A nanobody against the molybdopterin synthase sulfur carrier subunit

A phenylalanine near the N terminus marked this site on the molybdopterin synthase sulfur carrier subunit, a surface that ran across several strands and loops to a glycine-tipped tail. All structures and binding effects described here were computed, and none were measured.

Target sequence: MINVLFFAQVRELVGADSLTLAPEFSTVEAVRQHLVAQEGRWALALEEGKLLAAVNQTLVSFDHPVADGDEVAFFPPVTGG

Starting nanobody: QVQLQESGGGLVQAGGSLRLSCAASGRLEDFFFVGWYRQAPGKERELVATINKDGYTYYADSVRGRFTIARDNAKNTVYLQMNSLNPEDTAVYYCNALELDREDRDMSAYWGQGTQVTVSS

Folding the sequences together gives this model.
Amino acid sequence: MINVLFFAQVRELVGADSLTLAPEFSTVEAVRQHLVAQEGRWALALEEGKLLAAVNQTLVSFDHPVADGDEVAFFPPVTGG
Amino acid sequence: QVQLQESGGGLVQAGGSLRLSCAASGRLEDFFFVGWYRQAPGKERELVATINKDGYTYYADSVRGRFTIARDNAKNTVYLQMNSLNPEDTAVYYCNALELDREDRDMSAYWGQGTQVTVSS
Repeated sequence: MINVLFFAQVRELVGADSLTLAPEFSTVEAVRQHLVAQEGRWALALEEGKLLAAVNQTLVSFDHPVADGDEVAFFPPVTGG
Repeated sequence: QVQLQESGGGLVQAGGSLRLSCAASGRLEDFFFVGWYRQAPGKERELVATINKDGYTYYADSVRGRFTIARDNAKNTVYLQMNSLNPEDTAVYYCNALELDREDRDMSAYWGQGTQVTVSS
């Protein structure tokens, strides 16, 4: 299983702290696309270009591989003041 | 609450090197990520490099292979070694510490004041 966590504004928009997925996705982008396909708040929360991701607590690009047992976190970009 | 102070910026010729330092008032290993962002004139602030609490690193594609991030926990300092600099690396470089609260799903960002890096041709 893949554990997906949502932080900050992403968590607020999707209305969930986490969910689990079958390990059928090869990359972080594949996970994002699967979730965005639900449309509505999911498409807004996970909009390309407005999202950062970490795999097992390491910041990654969206083409990073995902494997069974991985933790994938989504959170908004950190903006400067 | 942590305070961050950058140093080491300056003017350097293309092909040259600089090392930036960021001194923290607290324990940097307590943060989820520590790293560097940069902002060139007329552009949005962009991520350059991070190091997580376990020492794993991430680099933006534009700097991979040229820049190296390192952390010295005894000195509460993170470094960015910048090699093979080119004019497109010209920017204000900001130190950043990111806290992710896994229980509350909150995040907090702490920023330094920035240090200017100028690469001349």

Numbering is sequential along each chain, without an antibody scheme. In the starting model, the binder's CDR3 covered target Phe7 and Phe75, CDR2 met the loop from Gln57 to Val60, and framework Trp111 lay along the tail. Each candidate was built from and compared with the template, the best design up to that point.

The F32V/R102F change seemed to do little for predicted binding, and the template stayed. Binder Phe102 gave up the arginine's salt bridge to target Glu71 but added Leu5 and Gln57 to its Phe7 contact, while Val32 only grazed Gln57. Gains and losses may have cancelled.

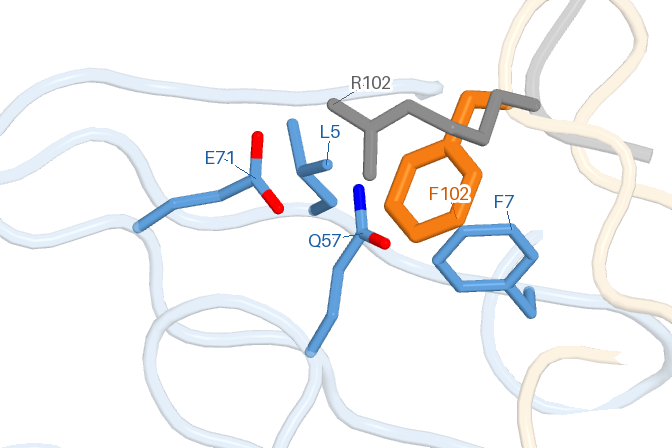
R102F beside target Leu5, Phe7, Gln57 and Glu71, with the old side chain gray, the new one orange and target residues blue. The close-ups each come from a single predicted structure, whose polar contacts are dashed; the discussion ignores those that don't recur across predictions.

The L98F/R105L variant lost predicted affinity and could not be placed reliably on the target. Binder Leu98 had rested against target Phe75 and Val78. Arg105 had stretched across target Leu5, Phe7, Arg11 and Asp17, hydrogen bonding to the backbone of Ala8 and Asp17. Crowding at 98 or shorter reach at 105 could have been responsible.

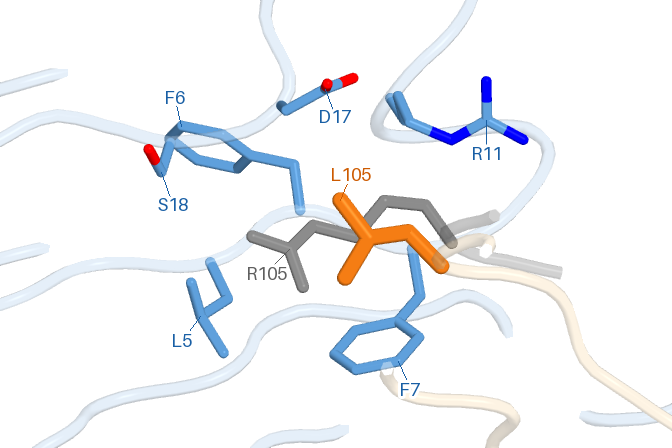
R105L with target Leu5, Phe6, Phe7, Arg11, Asp17 and Ser18.

In the modelling, L100W/D104Y appeared to compromise binding severely, leaving no dependable pose. Binder Leu100 had sat against target Phe7 and Phe75, whereas Asp104 only brushed Arg11. An oversized tryptophan was the likelier cause, though the changes were not separated.

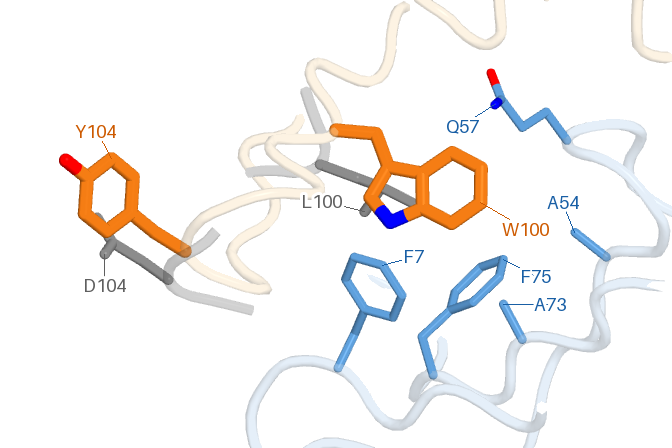
L100W/D104Y with target Phe7, Ala54, Gln57, Ala73 and Phe75.

N52Y/Y56G/M107R was a probable large impairment in the predictions, with no trustworthy pose. Binder Asn52 had hydrogen bonded to target Thr58 and the Gln57 backbone, while Tyr56 was marginal. Met107 had lain on target Ala8, Phe75 and Pro76, a nonpolar patch that would probably accommodate a charge poorly.

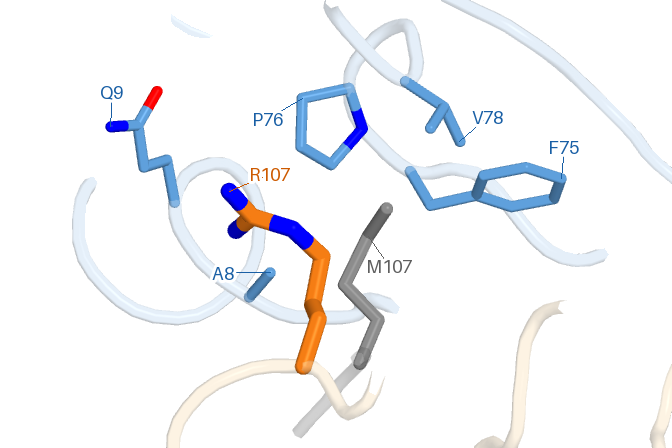
M107R, laid onto the earlier design's pose, with target Ala8, Gln9, Phe75, Pro76 and Val78.

Introduced into this binder, F32W/L100P/D106H was a setback for predicted binding, and its placement was uncertain. It enlarged the side chain facing target Gln57 and replaced an aspartate that skimmed Phe7 and Arg11. Proline at 100 both removed the leucine contacting target Phe7 and Phe75 and restricted the CDR3 backbone, either of which might have mattered.

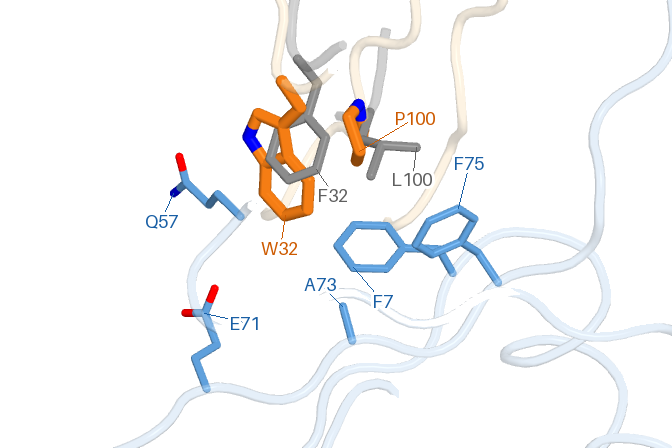
F32W/L100P with target Phe7, Gln57, Glu71, Ala73 and Phe75.

The F32T change seemed to help predicted binding greatly, and it became the template. Binder Phe32 had leaned on target Gln57, but Thr32 made no lasting contact, and binder Arg102 also left target Phe7. These losses did not explain the gain. Perhaps a small polar residue let the neighbouring loops settle better.

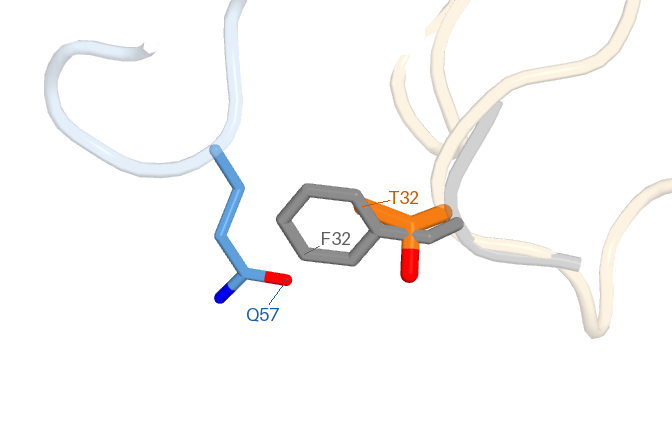
F32T with target Gln57.

The F33W/L98W/R105I variant lost much of its predicted affinity and had no credible pose. Tryptophans replaced binder Phe33, which lay along target Gln57 to Leu59, and Leu98, which touched Val78. Isoleucine could not reproduce the length or polar tip of binder Arg105. The blame could not be divided.

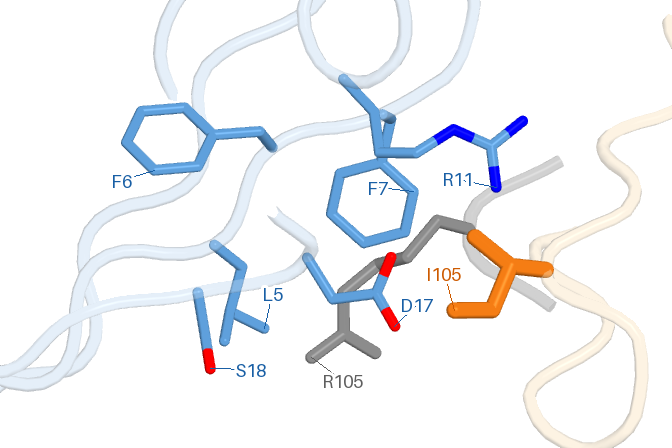
R105I, laid onto the earlier design's pose, with target Leu5, Phe6, Phe7, Arg11, Asp17 and Ser18.

By calculation, L100V appeared to be neutral and was not carried forward. Valine still reached target Phe7 and Phe75, so a slightly smaller aliphatic residue evidently fitted. Elsewhere contacts were traded, with binder Tyr37 gaining target Leu52 and binder Leu98 losing Val78, among other shifts.

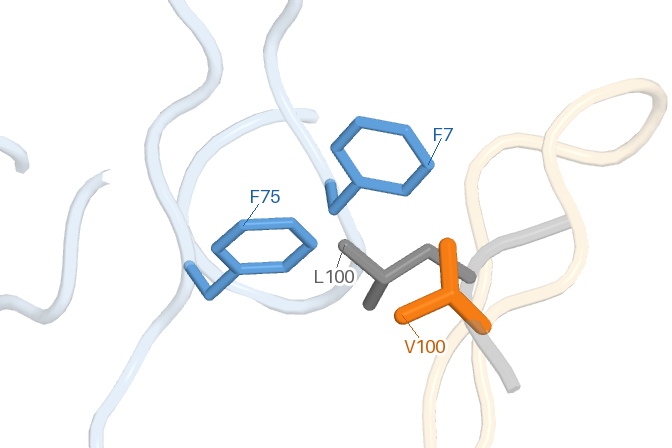
L100V with target Phe7 and Phe75.

Y58F/R102Y was a probable improvement in the predictions and became the template. Binder Phe58 kept target Leu59 and Val60 and added Ser61. Tyr102 exchanged the salt bridge for broad contact with target Leu5, Phe7, Gln57 and Glu71, and binder Arg105 gained a backbone hydrogen bond to Arg11. A ring with a polar tip plausibly suited the mixed surface at 102, though neither change was tried alone.

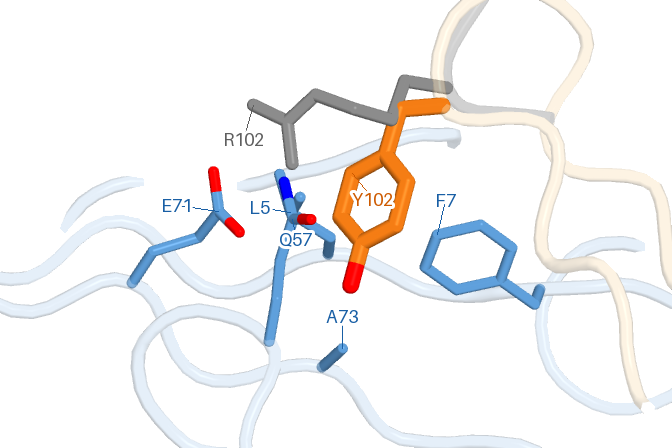
R102Y with target Leu5, Phe7, Gln57, Glu71 and Ala73.

Introduced alone, L100Y was a large setback for predicted binding. The leucine's contact with target Phe7 and Phe75 gave way to a complex that could not be modelled with confidence. Since valine had been tolerated, the space probably could not take a large ring, despite its aromatic lining.

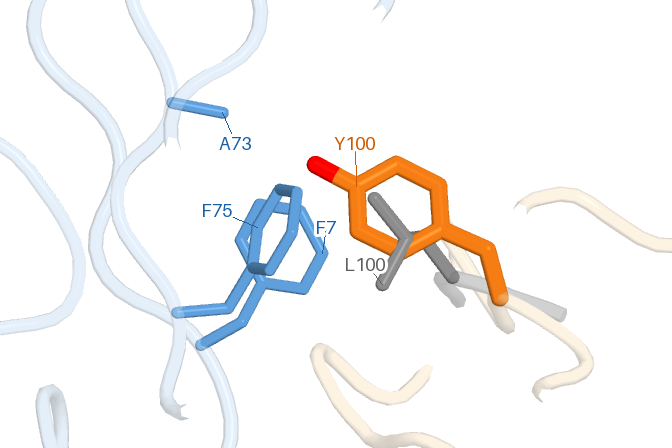
L100Y with target Phe7, Ala73 and Phe75.

The L98S/L100W/Y102L change seemed to hurt predicted binding badly, and no reliable pose emerged. It shrank the binder side chains facing target Val78 and the Leu5 to Phe7 strand. It also put a large ring at 100 again, which could have been enough by itself.

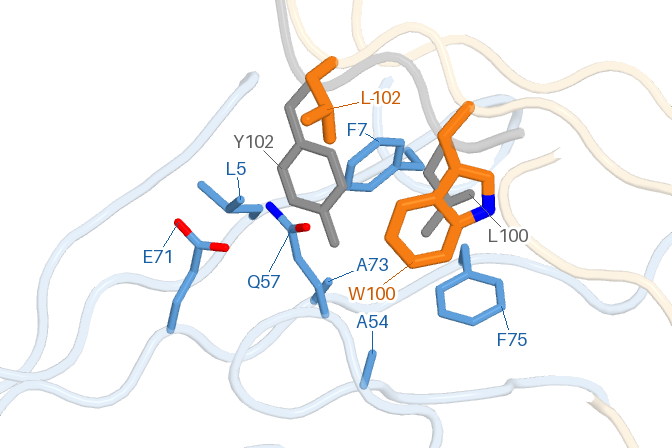
L100W/Y102L with target Leu5, Phe7, Ala54, Gln57, Glu71, Ala73 and Phe75.

The F58M/N96F/D101Y variant lost predicted affinity. Binder Met58 held target Val60 but let go of Leu59 and Ser61, Phe96 reached Leu59, and Tyr101 stayed peripheral. Binder Asp106 lost its salt bridge to target Arg11, and Trp111 its hydrogen bond to the Thr79 backbone. The new nonpolar contacts, including some elsewhere, apparently did not compensate.

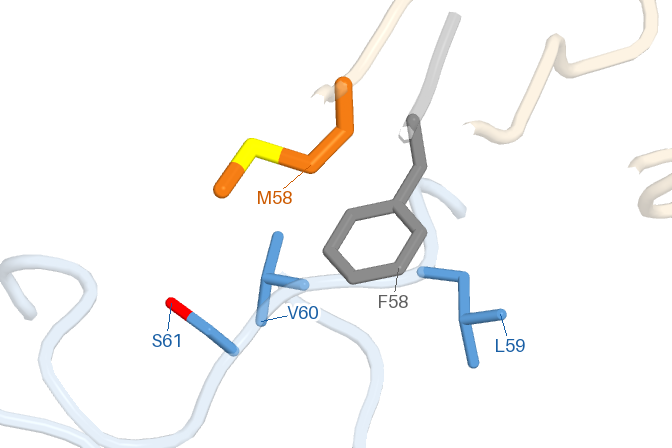
F58M with target Leu59, Val60 and Ser61.

In the modelling, Y102I appeared to compromise binding. Isoleucine retained only target Phe7, losing Leu5, Gln57 and Glu71. This isolated change suggested that the position rewarded the tyrosine's reach more than hydrophobicity alone.

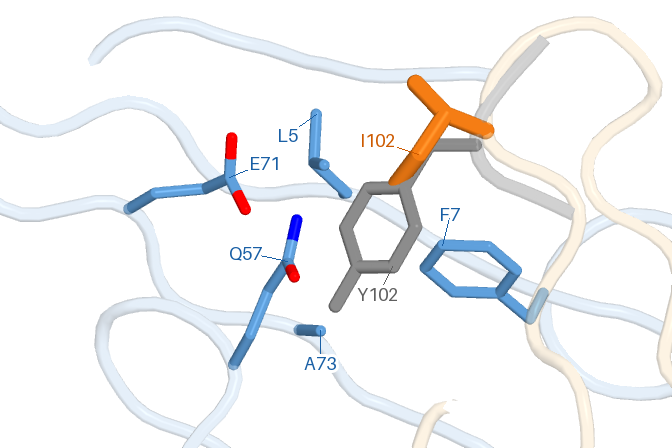
Y102I with target Leu5, Phe7, Gln57, Glu71 and Ala73.

L100I/D106E was a probable impairment in the predictions. Binder Ile100 still met target Phe7 and Phe75, and Glu106 kept the salt bridge to Arg11, so local contacts offered no explanation. Farther off, binder Thr50 gained target Leu59 and Trp111 lost its bond to Thr79, hinting at a small shift in the fit.

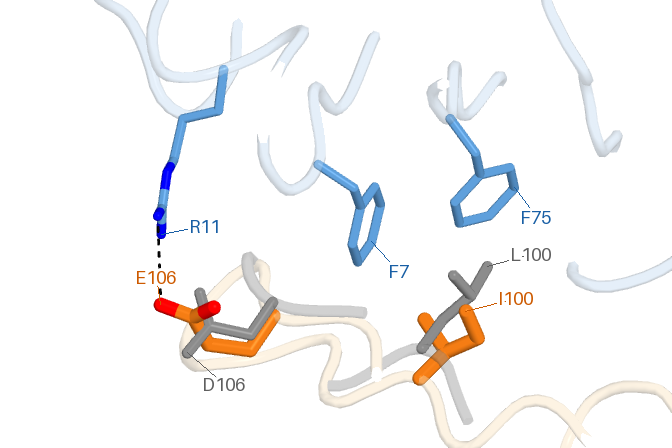
L100I/D106E with target Phe7, Arg11 and Phe75.

Introduced into the template, F58S was a setback for predicted binding. Serine hydrogen bonded to the backbone of target Leu59 but abandoned the ring's coverage of Leu59, Val60 and Ser61. On this largely nonpolar loop, a hydrogen bond seemed a poor substitute for a flat aromatic face.

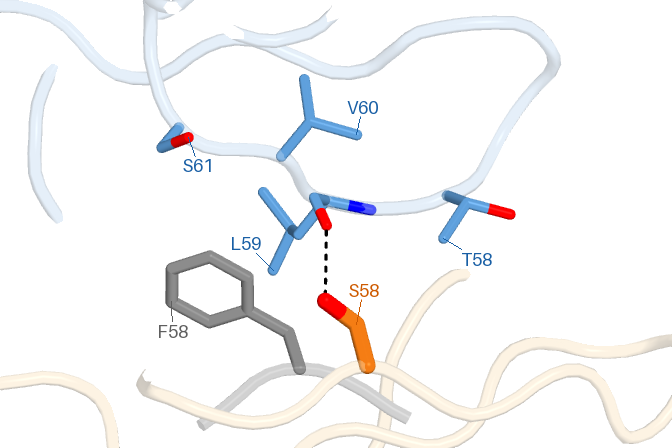
F58S with target Thr58, Leu59, Val60 and Ser61.

The D101N/D104S/D106S change seemed to do nothing to predicted binding and was not kept. Binder Asn101 remained at the fringe of target Phe7. The salt bridge from 106 to target Arg11 disappeared, as did backbone hydrogen bonds from 104 and 105 to that residue. These polar links were apparently dispensable, perhaps because water competed for them.

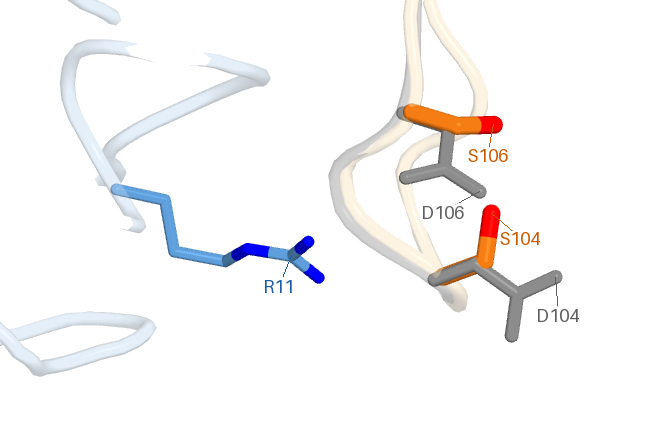
D104S/D106S with target Arg11.

The F33W/N52Q/R105V variant suffered a large loss of predicted affinity. Binder Trp33 moved off target Gln57 and Thr58 toward Ala54 and Phe75, and Gln52 swapped the asparagine's hydrogen bonds for one to the Leu59 backbone. Val105 lost the bonds to target Ala8 and Asp17, while Trp111 loosened from the tail. With so much disturbed, no single cause stood out.

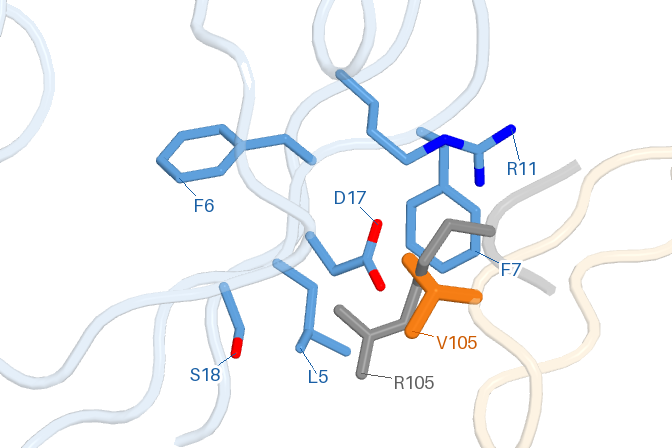
R105V with target Leu5, Phe6, Phe7, Arg11, Asp17 and Ser18.

By calculation, T57P/E103R/R105Y appeared to boost binding, and it became the template. Binder Tyr105 dropped the hydrogen bond to the target Asp17 backbone, but kept the backbone bonds to Ala8 and Arg11 and spanned Leu5, Phe7, Arg11 and Asp17. Its ring may have covered this patch better without putting a positive charge beside Arg11. Binder Pro57 and Arg103 made no persistent target contact, although they could have contributed through loop shape or charge.

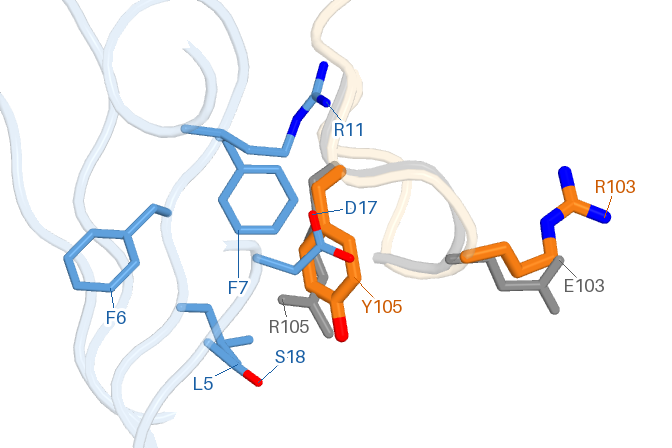
R105Y/E103R with target Leu5, Phe6, Phe7, Arg11, Asp17 and Ser18.

That candidate was the best overall. It carried F32T/T57P/Y58F/R102Y/E103R/R105Y, had a confidently modelled interface, and was predicted to bind far better than the starting nanobody.

Final nanobody: QVQLQESGGGLVQAGGSLRLSCAASGRLEDFTFVGWYRQAPGKERELVATINKDGYPFYADSVRGRFTIARDNAKNTVYLQMNSLNPEDTAVYYCNALELDYRDYDMSAYWGQGTQVTVSS

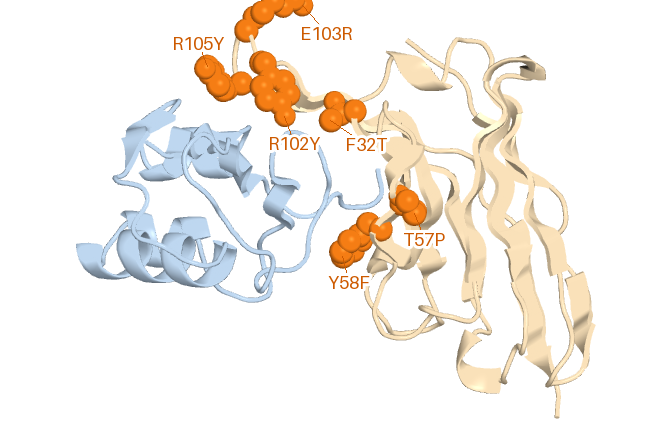
The final complex, with the target pale blue, the binder pale orange and side chains that differ from the start as orange spheres.

The predictions favored a binder that surrounded target Phe7 with side chains of the right size: a compact leucine or valine at 100, also touching Phe75, and tyrosines at 102 and 105 reaching across to Leu5. They favored an aromatic ring at binder 58 over target Leu59 and Val60, and a small threonine at 32, the clearest single gain. The best design also retained Phe33 and Asn52 against the target's Gln57 loop, Leu98 and Met107 on Phe75, and Trp111 hydrogen bonded to the tail.

The predictions argued against large rings at binder 100, isoleucine at 102 and serine at 58. Aliphatic residues at 105, added bulk at 33, 52 or 98, and arginine at 107 also fared poorly, though only in combination with other changes. Salt bridges to target Glu71 and Arg11 could be given up, and well-fitted nonpolar coverage appeared to matter more.